A binder at this site must cover exposed hydrophobic side chains on a mostly helical surface while accommodating the charged residues and loop backbone around them. The target is a putative transcriptional regulator from Desulfovibrionaceae, possibly one domain of it, and the binder is a nanobody. All structures here are computer models, and all outcomes are predictions from scoring them, not measurements.

Target: MQSSIPTNLTHLSRQERLRIWMQRKGITFTALARELDVTPNAVSKLCHQSTMPTRRHAALLGLGVPVELLPTPCDLKTGPKPRVQQSQPE

Starting nanobody: QVQLVETGGGLVQAGGSLRLSCVASGGGFIIQVMGWFRQAPGKERDFVAGINIGSGSTYYQDSVKGRFTISRDNAKNTVYLQMNSLKPEDTAVYYCKAVATPPSNPDRLHFVWGRGTLVTVSS

Structure prediction before any mutation:
């Protein structure tokens, strides 16, 4: 039998591998959020994106999350759109 | 169960240096990561620095890179935060944090906090 069953998890996304790691370690986004004093949705959303703010990336490393399971750290701009700091488009 | 005790906080002038210590005690647990968070009045608790105990890899918040250094003395189960070039915005209560595994279930992570030590940087 060829190893066509995922003998590996190499075709799983980074996000899928993160969820498997968390399940194995018995932790949830709620637990991580509590340690960081943020909402579970905020942590979950950060971890599903391709990048995350360097401050959050470092904090999750400080909670023991493997670096290969986290988005790339990037501080281009906070929020969903670029904006001028003195005014916010609506 | 793991207990963390921080020492070394105090009052220091801007530009000065301070060294925080965090001693981990409590038999049987294997410590995976230790590090520091801080909380200033009216702000969220924020990450400062951490060290993976097995690999020795360190990681820092950008605002402290080049000024703060985290290190560990494995024989003493102690983690240090050397803080140089201190600024008034570094004023906060500094909390030690550990991520540990119990011997009965080494795949399960436990999060432990210290009680905190106050650092005040005057201008």

Residues are numbered sequentially along each chain, not by an antibody scheme. Each mutant is made from, and compared with, the best design so far, called the reference.

## Mutant 1: R108->E

R108, in the binder's CDR3, only grazes target K25. With glutamate here, the mutant scores below the reference. It has no reliably modelled complex, so why a charge that should suit a nearby lysine fares poorly is unexplained.

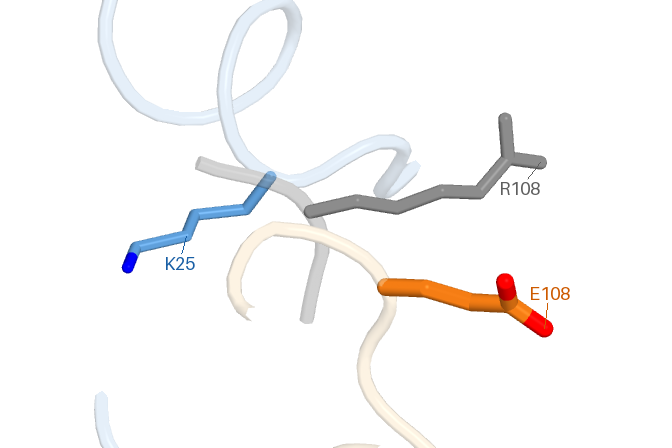
R108->E beside target K25, with the old side chain gray, the new one orange and target residues blue. Only one of the repeated predictions is pictured each time, with dashes for its possible hydrogen bonds; only those that persist from model to model count as bonds in the text.

## Mutant 2: L109->N

CDR3 residue L109 lies against target W21, K25 and I27, and its backbone hydrogen-bonds to that of K25. The asparagine mutant scores about level with the reference, which stays. N109 loses W21 but keeps the other contacts, suggesting that the backbone bond helps anchor the loop even with a polar side chain.

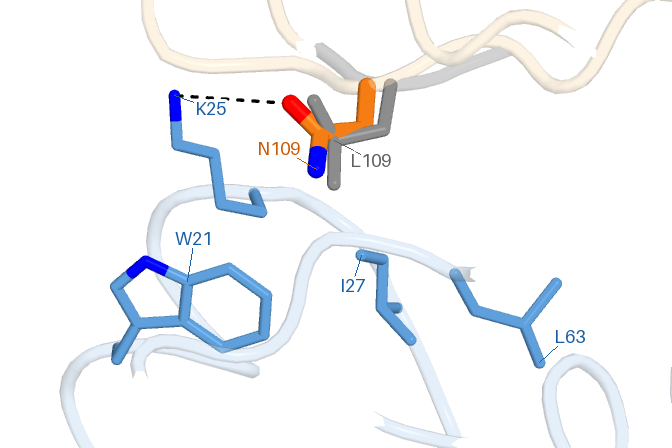
L109->N with target W21, K25, I27 and L63.

## Mutant 3: D107->Q

D107 in CDR3 makes marginal contact with target R24 and K25. Changing it to glutamine is expected to give a weaker binder. The modelled placement is uncertain, but removing a negative charge beside these basic residues plausibly costs some attraction.

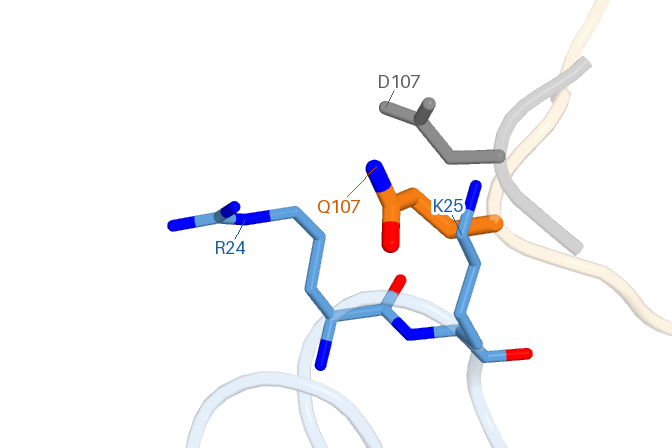
D107->Q laid onto the reference pose, near target R24 and K25.

## Mutant 4: Y59->W

Y59 in CDR2 rests against target L61. The tryptophan version scores below the reference. No trustworthy pose emerges, so it is only a guess that the larger ring is hard to fit.

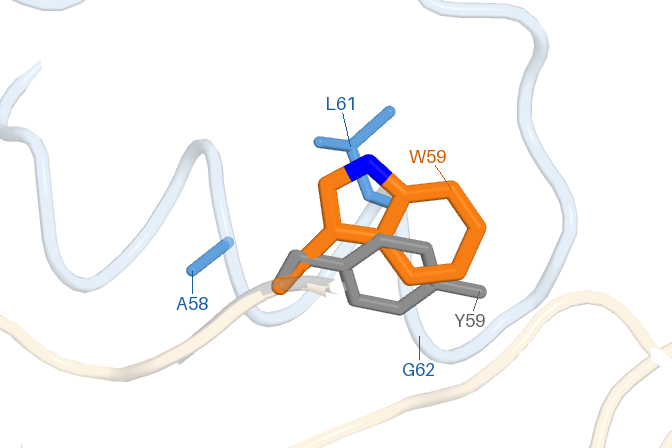
Y59->W laid onto the reference pose, with target A58, L61 and G62.

## Mutant 5: V99->N

V99 in CDR3 makes hydrophobic contact with target L63. Asparagine leaves the predicted binding essentially unchanged and is not kept. N99 hydrogen-bonds to the L63 backbone, perhaps offsetting the lost packing. Elsewhere, binder Y59 leaves target L61, and binder D62 loses both its hydrogen bond to T54 and its proximity to the like-charged D75.

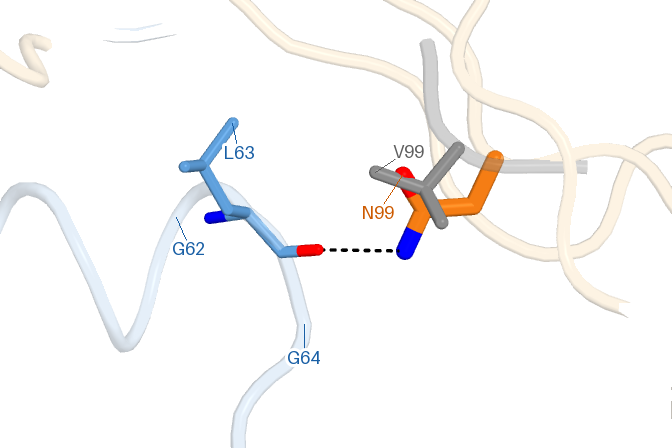
V99->N with target G62, L63 and G64.

## Mutant 6: F111->L

F111 in CDR3 sits against target E35 and L63. The leucine mutant is expected to be a weaker binder. Its complex cannot be modelled with confidence, though a smaller side chain may cover this surface less well than the ring.

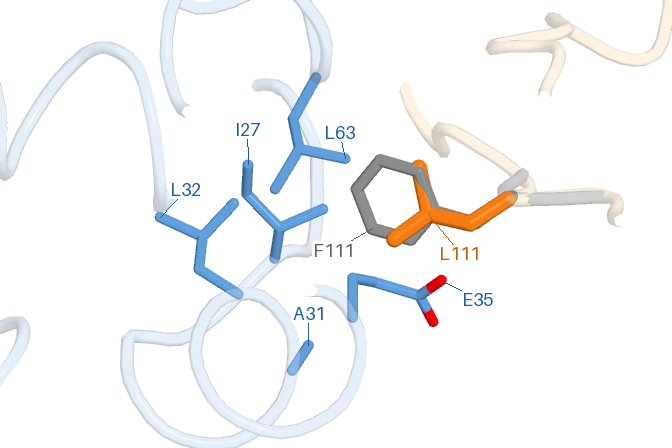
F111->L laid onto the reference pose, with target I27, L32, E35 and L63.

## Mutant 7: V33->T

V33 in CDR1 just brushes target G62 and G64. Threonine scores below the reference. The swap puts a hydroxyl in place of a methyl with little change in shape, and without a dependable pose the contacts cannot explain the drop.

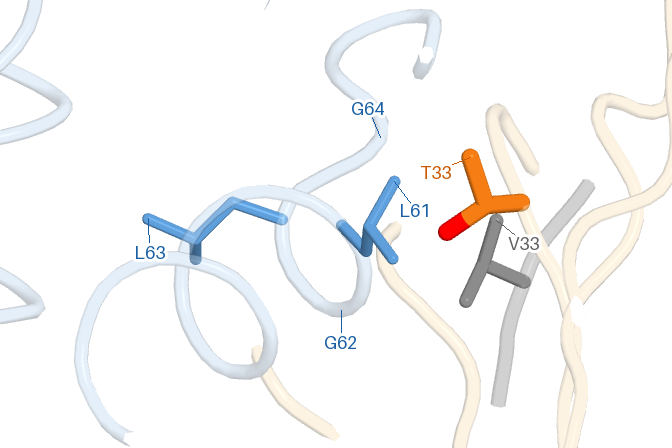
V33->T with target L61, G62, L63 and G64.

## Mutant 8: K97->H

K97 in CDR3 forms a salt bridge with target E35. The histidine mutant scores far above the reference and replaces it. H97 hydrogen-bonds to E35 instead, while binder R45 gains a hydrogen bond to the E35 backbone and binder F111 reaches target L32. The shorter, less flexible side chain probably lets the nanobody settle more closely against this helix.

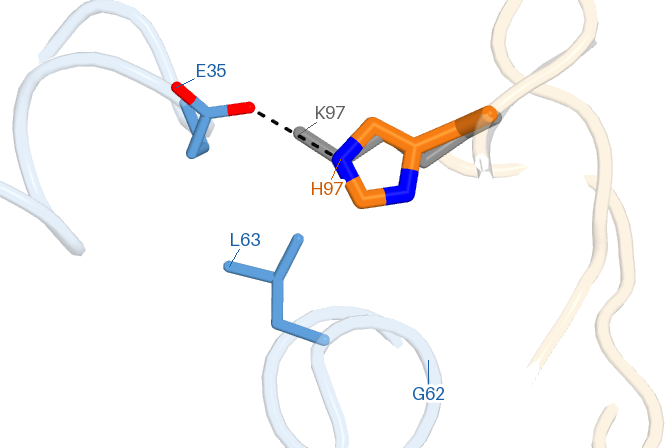
K97->H with target E35, G62 and L63.

## Mutant 9: R108->M

In the new reference, CDR3 residue R108 lies against target G26. Methionine is expected to make a weaker binder. M108 keeps that contact, but binder R45 loses its bond to the E35 backbone. Since glutamate also fared worse, the arginine may support the overall pose in a way its own contacts do not show.

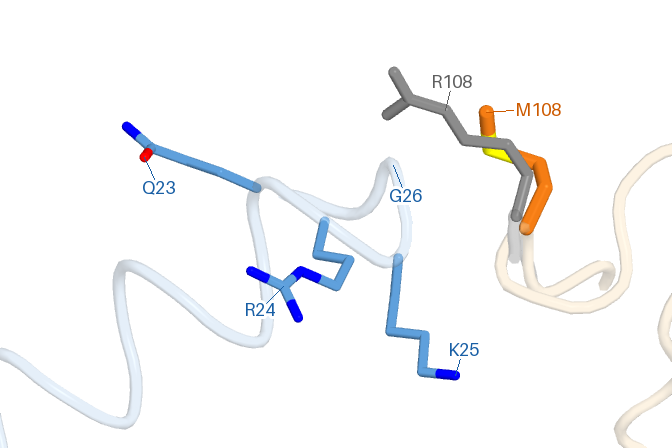
R108->M with target R24, K25 and G26.

## Mutant 10: L109->Y

L109 still touches target W21, K25 and I27, with its backbone bonded to K25. With tyrosine, the design is expected to be a stronger binder, and it becomes the reference. Y109 retains all of this and also reaches target G64, hydrogen-bonding to its backbone. That added reach, beyond leucine or asparagine, is the likely benefit. Binder R45 also meets target D37, while F111 slips off L32.

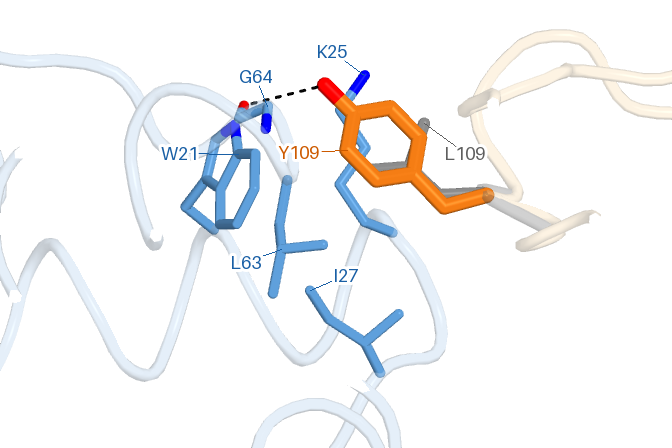
L109->Y with target W21, K25, I27, L63 and G64.

## Mutant 11: Y59->F

This mutation removes the hydroxyl from Y59, the CDR2 residue against target L61. The score hardly moves, and the reference stands. F59 touches L61 and G62, so the hydroxyl appears to contribute little.

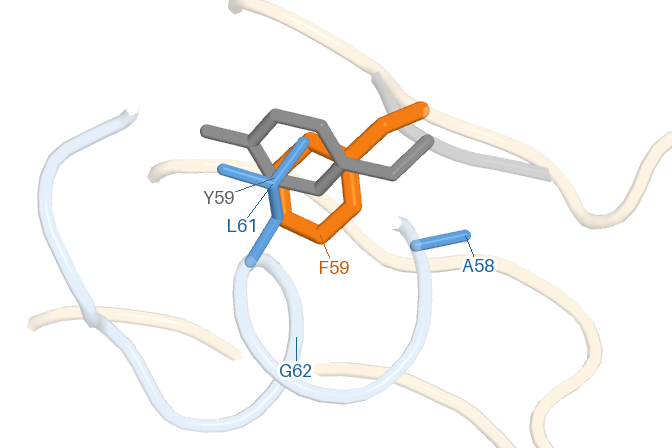
Y59->F with target A58, L61 and G62.

## Mutant 12: Y59->I

Here the Y59 ring next to target L61 gives way to a branched aliphatic side chain. The mutant scores above the reference and is carried forward. I59 contacts target A58 as well as L61, and binder F111 regains L32, although binder D46 loses its salt bridge with target R55. Isoleucine seems to fit this helix face better than the aromatic rings do.

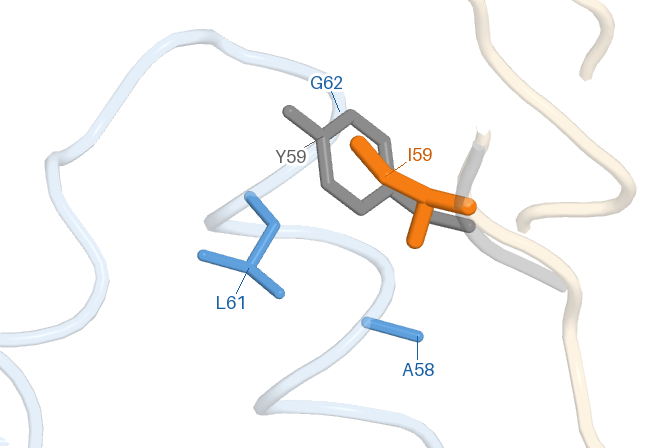
Y59->I with target A58, L61 and G62.

## Mutant 13: F111->L

F111 now nestles among target I27, L32, E35 and L63. In this background, leucine scores far below the reference. L111 keeps only E35, so it apparently cannot fill the hydrophobic hollow. Binder R45 also loses target R34, E35 and D37, and new contacts from binder Q39 to D37 and H97 to L63 do not compensate.

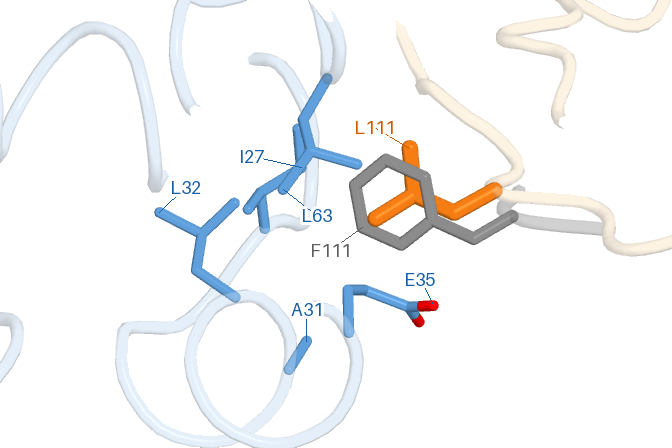
F111->L with target I27, L32, E35 and L63.

## Mutant 14: I59->L

I59 in CDR2 contacts target A58 and L61. Its isomer leucine is expected to give a much weaker binder. L59 loses A58, and binder R45 again lets go of R34, E35 and D37. The binder gains the same Q39 and H97 contacts as in mutant 13 and recovers the D46 salt bridge. Side-chain shape seems to matter more than hydrophobicity alone, perhaps by setting how the whole nanobody sits.

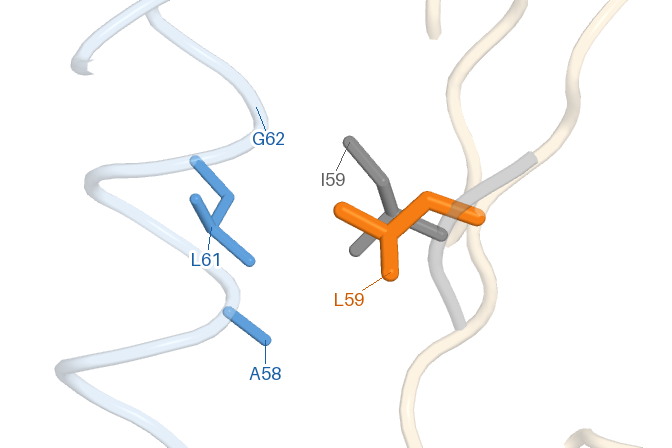
I59->L with target A58, L61 and G62.

## Mutant 15: V99->R

V99 in CDR3 remains against target L63. The arginine mutant falls far below the reference in score. R99 only skims L63 and G64, and binder R45 loses the same contacts. Binder E44 meets target V38, H97 meets L63 and the D46 salt bridge returns, to no net benefit. Since asparagine was tolerated earlier, length or charge is a likelier problem than polarity.

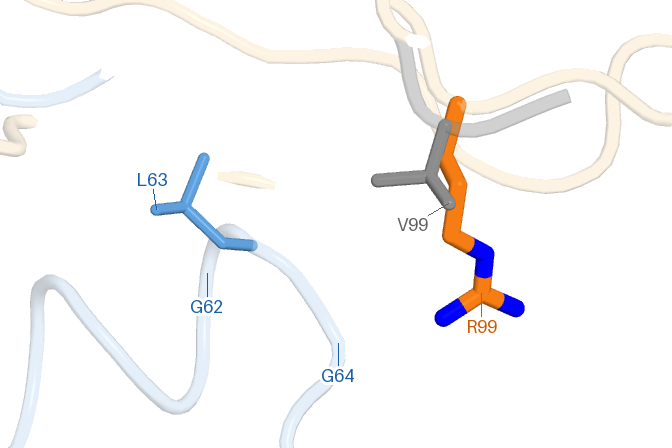
V99->R with target G62, L63 and G64.

## Mutant 16: F111->K

Lysine replaces the CDR3 ring that lies among target I27, L32, E35 and L63. A much weaker binder is expected. The model finds no convincing placement. Although lysine could pair with E35, it probably cannot stand in for a ring among hydrophobic side chains.

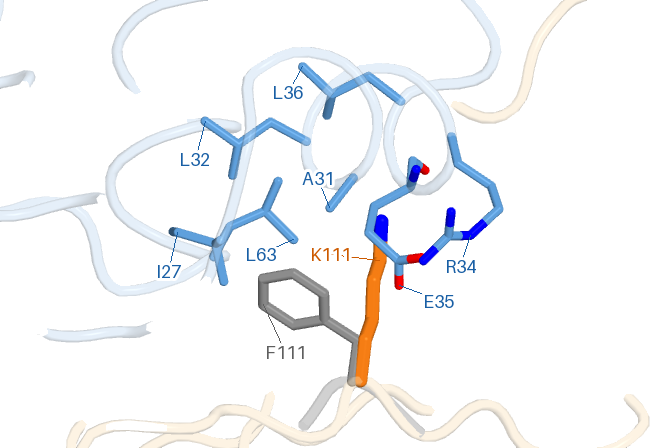
F111->K laid onto the reference pose, with target I27, L32, E35 and L63.

## The final design

The best design is mutant 12, which carries K97->H, L109->Y and Y59->I. It scores far above the starting nanobody, and its interface is modelled with confidence.

Final nanobody: QVQLVETGGGLVQAGGSLRLSCVASGGGFIIQVMGWFRQAPGKERDFVAGINIGSGSTIYQDSVKGRFTISRDNAKNTVYLQMNSLKPEDTAVYYCHAVATPPSNPDRYHFVWGRGTLVTVSS

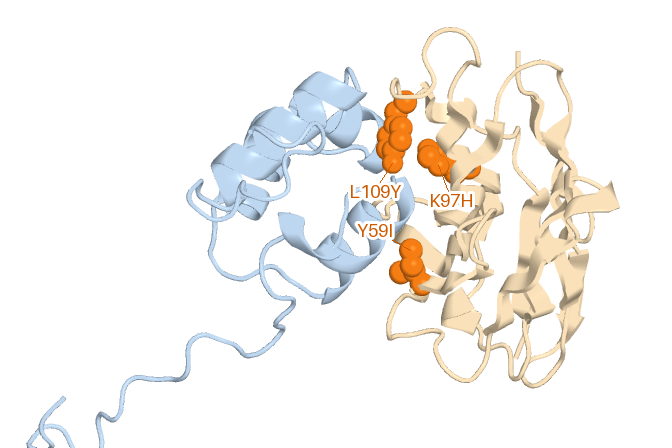
The final complex, with the target pale blue, the binder pale orange and the changed side chains as orange spheres.

## What this target wants

The predictions favor an aromatic ring at binder position 111 to cover target I27, L32 and L63, with a compact neighbor such as V99. They favor tyrosine at 109, bonded to the target backbone at K25 and G64, and isoleucine at 59 against A58 and L61. Target E35 is better served by a hydrogen bond from H97 than by a lysine salt bridge.

The framework contributes too, though these positions are untested. Binder F37 and F47 cover hydrophobic surface, E44 pairs with target R56, and W113 bonds to E35. Binder R45 holds the backbone of R34 and E35, a grip lost in several of the poorest mutants.

The predictions also favor leaving binder V33, R108 and D107 in place, the last forming a salt bridge with target K25 in the final model. They disfavor leucine or lysine at 111, arginine at 99, and tryptophan or leucine at 59.